The target is a HutD family protein from an unclassified Sphingobium.

Target sequence: MSEVPPIVRLRDCPSVPWLNGGGTTRLLWSDADGQDGFDRRISIATIKAPGPFTLLPGVDRSLLLFEGDGLVLDVDGHRLFLQPTVPLVFSGEQAVLVPAGQAPVRLLNVMTRRARWTHWLRCGDESAADADCHVLLADGPAGSGMEAGDMVTAAKGLAVAHIGFRPRNLSERRRISAGLRR

Starting minibinder: MEEIYFPIEGKNVRFIRLYIEEGKEDLIEQLEKKIKKMDDVSEEDKERYKKSIKTFKKIFKKLK

Predicted structure:
Amino acid sequence: MSEVPPIVRLRDCPSVPWLNGGGTTRLLWSDADGQDGFDRRISIATIKAPGPFTLLPGVDRSLLLFEGDGLVLDVDGHRLFLQPTVPLVFSGEQAVLVPAGQAPVRLLNVMTRRARWTHWLRCGDESAADADCHVLLADGPAGSGMEAGDMVTAAKGLAVAHIGFRPRNLSERRRISAGLRR
Amino acid sequence: MEEIYFPIEGKNVRFIRLYIEEGKEDLIEQLEKKIKKMDDVSEEDKERYKKSIKTFKKIFKKLK
Repeated sequence: MSEVPPIVRLRDCPSVPWLNGGGTTRLLWSDADGQDGFDRRISIATIKAPGPFTLLPGVDRSLLLFEGDGLVLDVDGHRLFLQPTVPLVFSGEQAVLVPAGQAPVRLLNVMTRRARWTHWLRCGDESAADADCHVLLADGPAGSGMEAGDMVTAAKGLAVAHIGFRPRNLSERRRISAGLRR
Repeated sequence: MEEIYFPIEGKNVRFIRLYIEEGKEDLIEQLEKKIKKMDDVSEEDKERYKKSIKTFKKIFKKLK
């Protein structure tokens, strides 16, 4: 899609520390216009210390463990285990905390503004013709220059996260009030 | 007694509830009982989940 760039190198994305000091974020892509915030966002977060995630009312998000062996999350008081290859979906209204005592990890984070978009996230090395972009989950072949976390054009046999976005403005479209002609 | 929600991906991601308490069944045994009859999860994936729960046990011992 012309909206999402075909190639983004993670190393070229600035690392921005969180206000609470618990981690950093590198933004791969956002459709933000700079004044109204985003409707679609893809980022890689590094979590180094315990603490909460930012509440984002009206936003749906998916998390995928990108680097590390696992992470326990507390979501609205319930303990969940984030493991490789299994995405977890949350609403931005849910309180998400990282309990203390865990090794650092990196997470892929996909977010959409619920009123206008949905998204899906799926791991695999098969093609996904309906995906809008792909994020490498491992380095590419030696000499390719492709590294884990890069956003790439689909490549055969590479372990990627496939990401797709769908518009959600269906309720307004269903209320077409055009009368019957007769 | 503590409980965790362990995600299993078959057709969809769903959560099974596992319990952590002294004197209770091992987490691996609890997982095995719950995934044994899941026909939308491959045997390869079932084995991967058993490995994953061992990783969780190590992590859980270090939580504060």

All structures and outcomes here are computed rather than measured, reflecting how a structure prediction model judges each variant's interface.

Trial 1 makes E9K in the binder's first strand, where Glu9 rests against target Val86. The variant ranks far lower, and the starting design remains the baseline. The model cannot place it reliably, so there are no new contacts to read. Charge reversal may be responsible, though a contact with valine does not explain that.

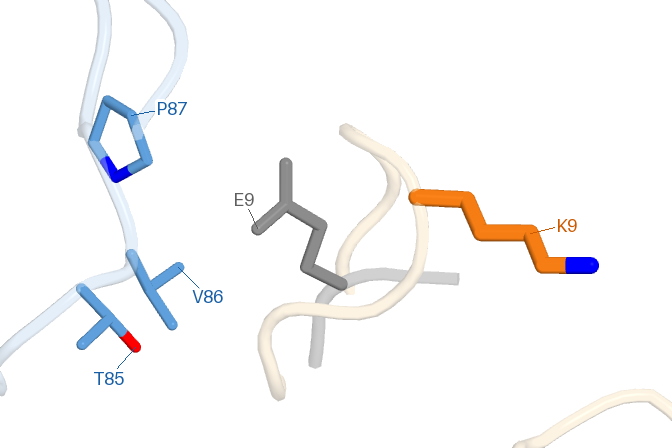
E9K on the earlier pose, with the old side chain gray, the new one orange, and target Thr85, Val86 and Pro87 blue. Here and below, any dashes link polar atoms that lie close in one sampled model; the text counts only contacts that most of the models share.

Trial 2 pairs T55S and K62R in the binder's second helix. Thr55 sits against target Asp69, while Lys62 only grazes target Ala100 and Gly101. The pair ranks higher and becomes the baseline. Both new side chains merely brush those same partners. Elsewhere, binder Ile4 gains contact with target Arg79 and binder Tyr5 with target Leu80, while binder Glu9 leaves target Val86. The first strand may be settling differently, but neither change can be credited alone.

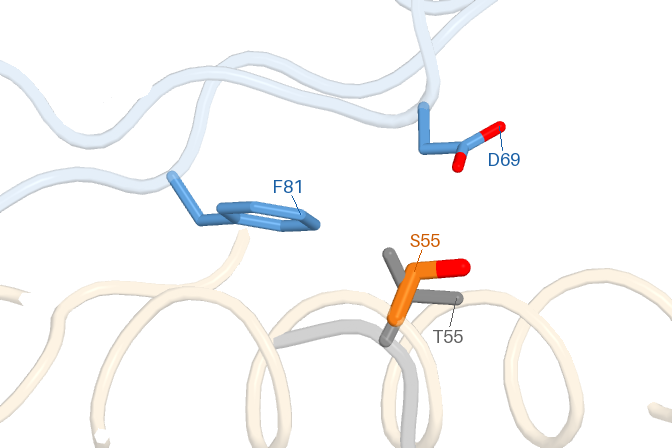
T55S beside target Asp69 and Phe81.

Trial 3 combines R48K and F56V in the same helix. Arg48 hydrogen-bonds to target Thr85, and Phe56 lies against target Val72 and Phe81. Predicted binding drops sharply, so both are discarded. No dependable pose emerges. Valine may be too short to cover that hydrophobic patch, or lysine may fail to reproduce arginine's hydrogen bond.

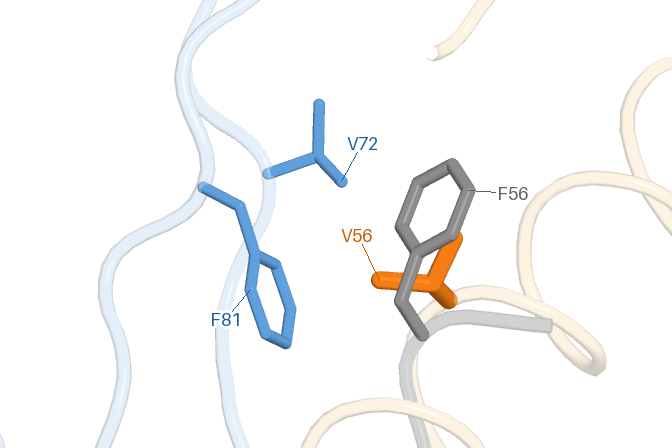
F56V with target Val72 and Phe81.

Trial 4 is Y5G, in the first strand. Binder Tyr5 touches target His78, Arg79 and Leu80, and its backbone hydrogen-bonds to those of target Arg79 and Phe81. This change is predicted to boost binding and is carried forward. Gly5 gives up the side-chain packing but keeps the backbone bonds, and binder Glu9 returns to target Val86. Strand pairing seems to be what matters here, and the bulky ring may have hindered the fit.

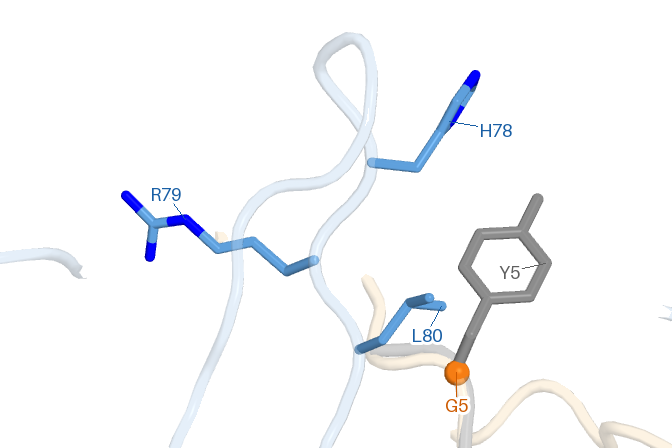
Y5G alongside target His78, Arg79 and Leu80.

Trial 5 introduces N12Y in a binder loop, where Asn12 has no consistent target contact. It ranks much worse and is dropped. The complex becomes uncertain, and the contacts offer no explanation. Asparagine can adopt turn geometries that tyrosine disfavors, so it might support the loop between the binder's strands.

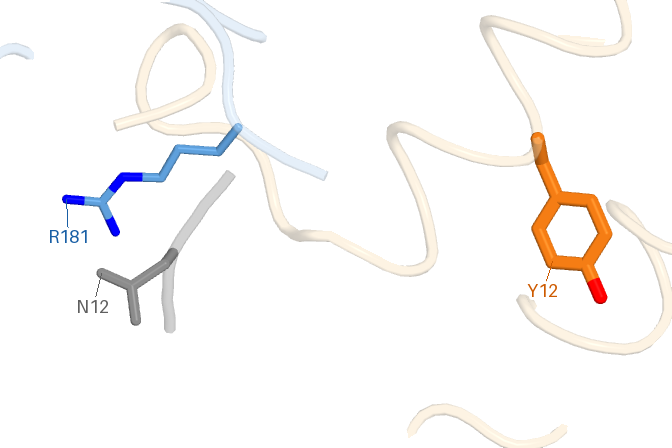
N12Y overlaid on the earlier pose, with target Arg181.

Trial 6 makes F56M and L63M in the second helix. Phe56 contacts target Val72 and Phe81, and Leu63 contacts target Val72 and Gln102. The result ranks better, and both changes join the baseline. Met56 retains only target Phe81, while Met63 keeps leucine's partners and adds target Pro99. Binder Ile4 and Phe60 now reach target Val72, although binder Lys64 loses its backbone bond and packing with target Ala100. Flexible methionines plausibly let the hydrophobic side chains repack around this patch, but their separate contributions are unknown.

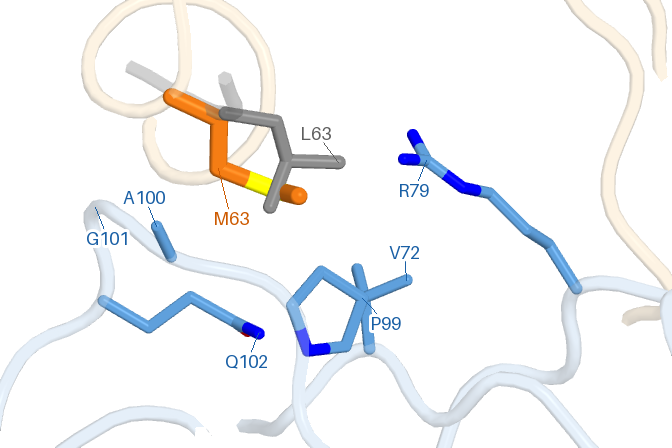
L63M among target Val72, Pro99, Ala100 and Gln102.

Trial 7 couples P7N with N12Y. In the first strand, binder Pro7 nestles against target Phe81, Val86 and Leu88 and makes a backbone hydrogen bond to target Gln83. Binder Asn12 has no regular partner. The combination ranks far below the baseline and is set aside. It has no reliable placement, and since N12Y was unfavorable alone, this says little about position 7.

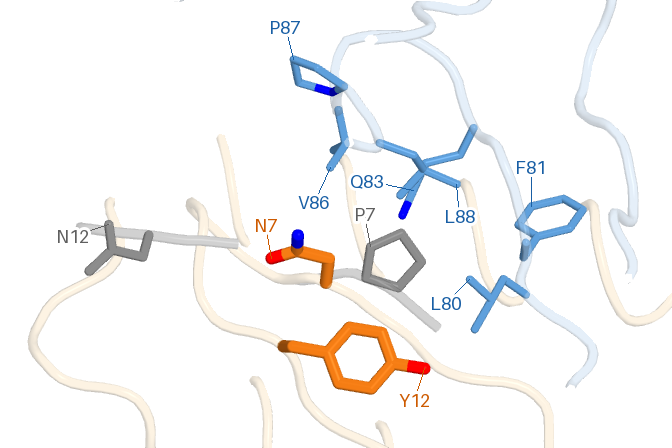
P7N and N12Y on the earlier pose, with target Phe81, Gln83, Val86 and Leu88.

Trial 8 alters the second strand with V13I and F15E. Val13 touches target Val86, and Phe15 covers target Leu80 and Leu88. Together they are predicted to diminish binding greatly, and neither is kept. The model finds no convincing arrangement. A carboxylate facing leucines is the likelier problem, because burying charge is costly, but the larger isoleucine could contribute.

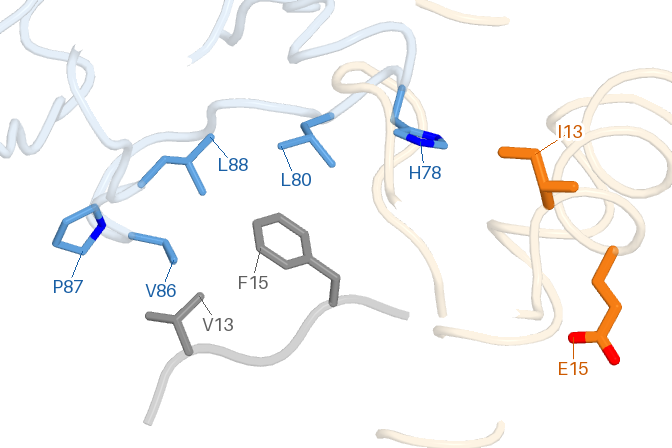
V13I and F15E on the earlier pose, near target Leu80, Val86 and Leu88.

Trial 9 joins P7N to S52N. Pro7 sits against target Phe81, Val86 and Leu88, while Ser52, in the second helix, touches and hydrogen-bonds to target Gln83. This variant ranks much lower, leaving the baseline as it is. Both asparagines still bond to Gln83, Asn7 through its backbone, but proline's packing is gone. Binder Phe15 also loses target Leu88, and binder Phe60 loses target Val72. The hydrogen bonds apparently cannot make up for poorer hydrophobic contact.

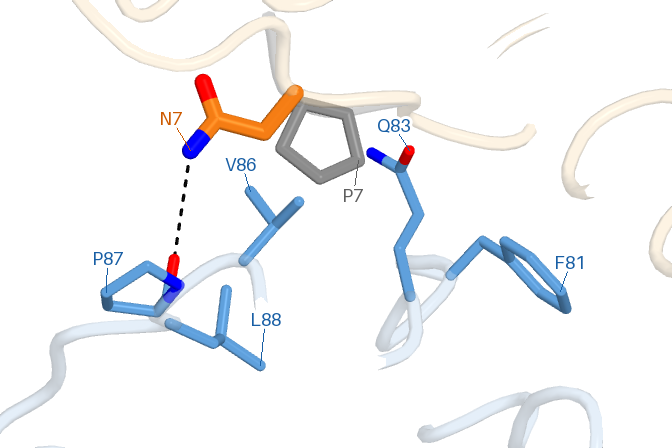
P7N facing target Phe81, Gln83, Val86 and Leu88.

Trial 10 tries F6H and R62L. Phe6, in the first strand, leans on target Phe81 and Gln83, while Arg62 skims target Gly101 and Ala103. The ranking falls steeply and the pair is rejected. No trustworthy pose remains. Placing a more polar ring beside Phe81 is a plausible cost, though so is putting leucine at a probably exposed helix position.

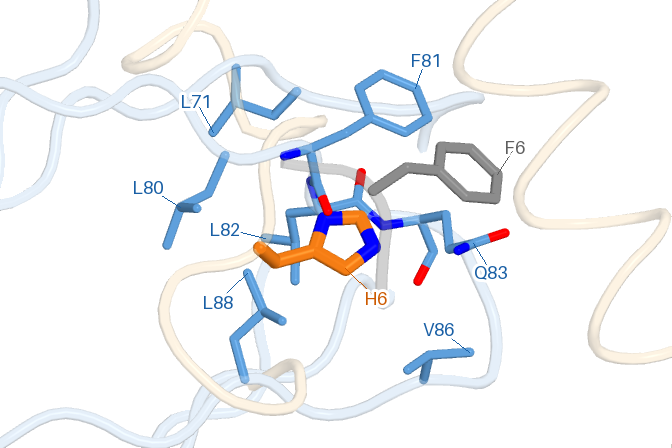
F6H superimposed on the earlier pose, with target Leu80, Phe81 and Gln83.

Trial 11 brings together E9D and F15R. Glu9 contacts target Val86, and Phe15 contacts target Leu80 and Leu88. The design ranks far worse and is not retained. Its position on the target is unresolved. Both charges have now fared badly at position 15, which fits a need for hydrophobic character, although each came with a second change.

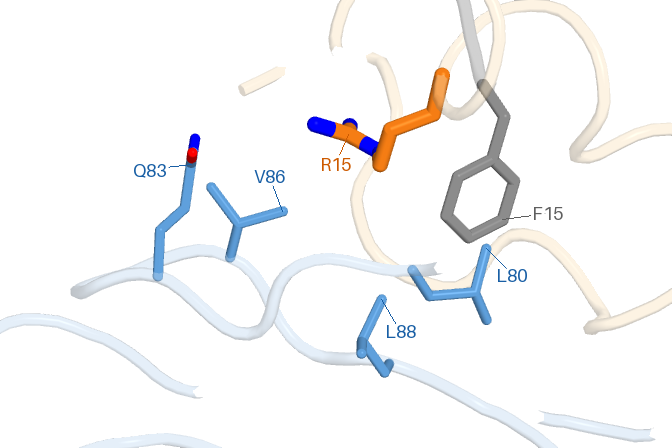
F15R with target Leu80, Gln83, Val86 and Leu88.

Trial 12 applies N12Y alone to the current baseline, where binder Asn12 still lacks a lasting target contact. Again it is predicted to diminish binding severely, so asparagine stays. The model cannot settle on a complex, suggesting that the methionines do not offset whatever this loop change disturbs.

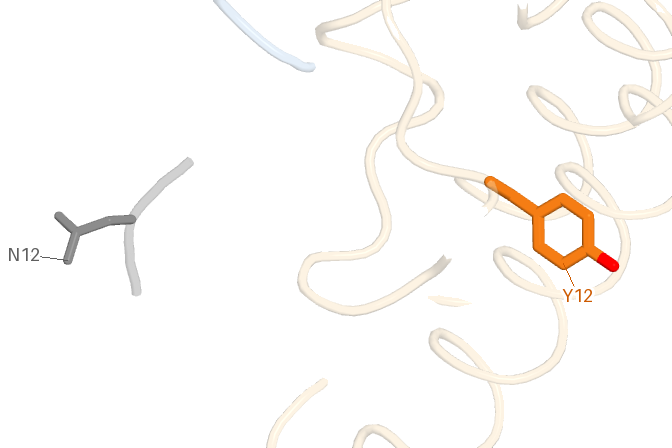
N12Y laid onto the earlier pose, with no target residue near enough to draw.

Trial 13 makes I4V and M63L. Ile4, in the first strand, touches target Val72, Arg79, Leu80 and Phe81, while Met63 touches target Val72, Pro99 and Gln102. The baseline holds, as this variant ranks far lower. The binder shifts, and neither new residue keeps a stable target contact. Leu63 was compatible with the original site in earlier designs, which casts suspicion on the shorter Val4 without isolating it.

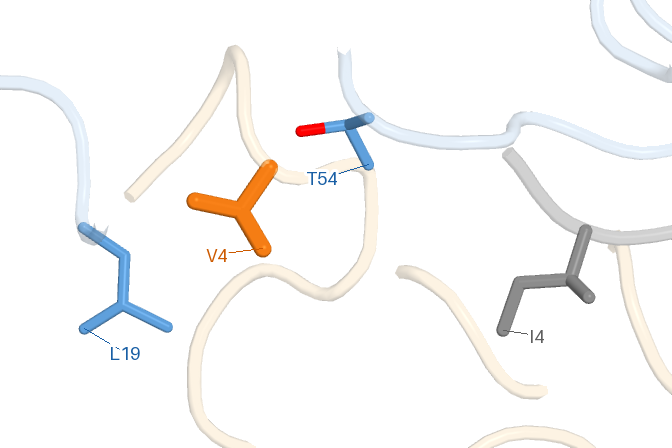
I4V with the old binder laid onto the new pose, near target Leu19 and Thr54.

Trial 14 tests P7N by itself, replacing the proline that meets target Phe81, Val86 and Leu88 and bonds to target Gln83. It ranks much worse and is discarded. No credible pose is found, and this time the loss belongs to position 7 alone. Proline's nonpolar ring and constrained backbone probably suit this spot better than a flexible, polar residue.

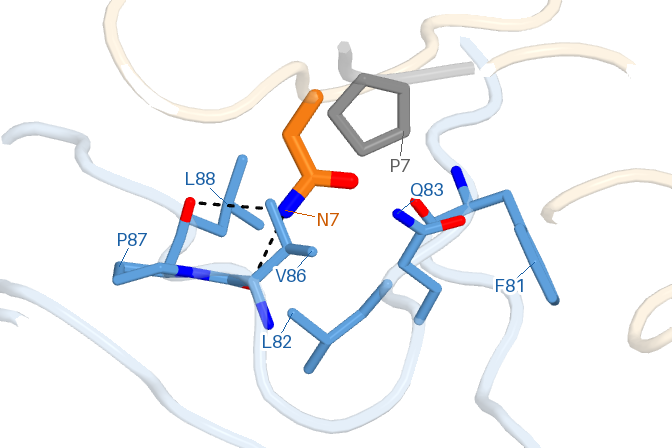
P7N amid target Phe81, Gln83, Val86 and Leu88.

Trial 15 combines P7E and I59D. Pro7 has those same contacts, and Ile59, in the second helix, rests on target Gly70, Phe81 and Gln102. Predicted binding is greatly diminished, so neither change stays. The model gives no reliable complex. Both changes would put negative charge near Phe81, and Asp59 might also be repelled by target Asp69.

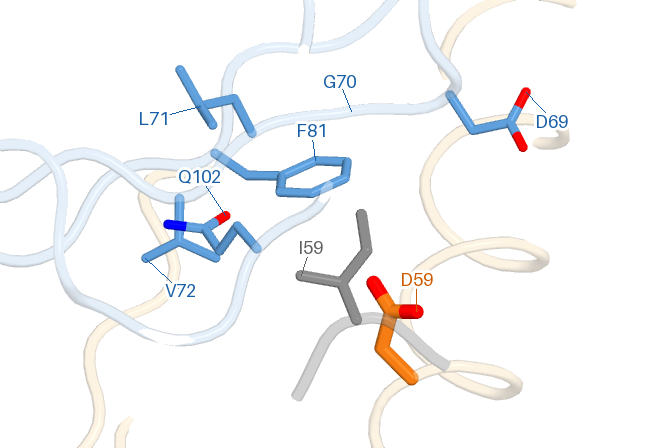
I59D on the earlier pose, with target Asp69, Gly70, Phe81 and Gln102.

Trial 16 makes S52N alone, at the serine that touches and hydrogen-bonds to target Gln83. It ranks far lower and is not adopted. Asn52 preserves both interactions, but binder Pro7 loses target Phe81 and binder Val13 loses target Val86. The larger side chain may nudge the binder's strands away from their hydrophobic partners.

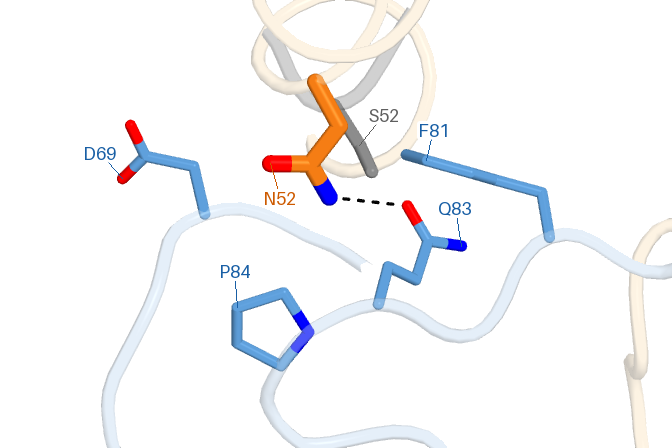
S52N near target Asp69, Phe81, Gln83 and Pro84.

The best design is the baseline from trial 6, which carries Y5G, T55S, F56M, K62R and L63M and ranks far higher than the start.

Final sequence: MEEIGFPIEGKNVRFIRLYIEEGKEDLIEQLEKKIKKMDDVSEEDKERYKKSIKSMKKIFKRMK

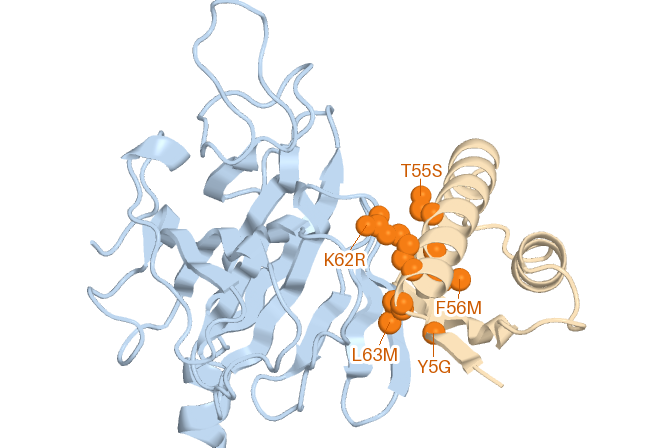
The final complex, with the target pale blue, the binder pale orange, and side chains that differ from the start as orange spheres.

For this target, the predictions favor a binder strand that pairs with the backbone of target Arg79 and Phe81, with glycine preferred over tyrosine at binder position 5. Hydrophobic packing surrounds that pairing: binder Ile4, Phe6, Pro7, Met56 and Ile59 gather around target Phe81, binder Val13 and Phe15 cover target Val86, Leu80 and Leu88, and binder Phe60 and Met63 meet target Val72. On the polar side, a small serine at binder position 52 suits target Gln83, and binder Arg48 bonds to target Thr85.

Single changes give the clearest case for keeping binder Pro7, Glu9, Asn12 and Ser52, even though Asn12 makes no steady contact. Paired changes suggest, less firmly, avoiding charge at binder positions 7, 15 and 59, a more polar ring at 6, and side chains as short as valine at 4 and 56.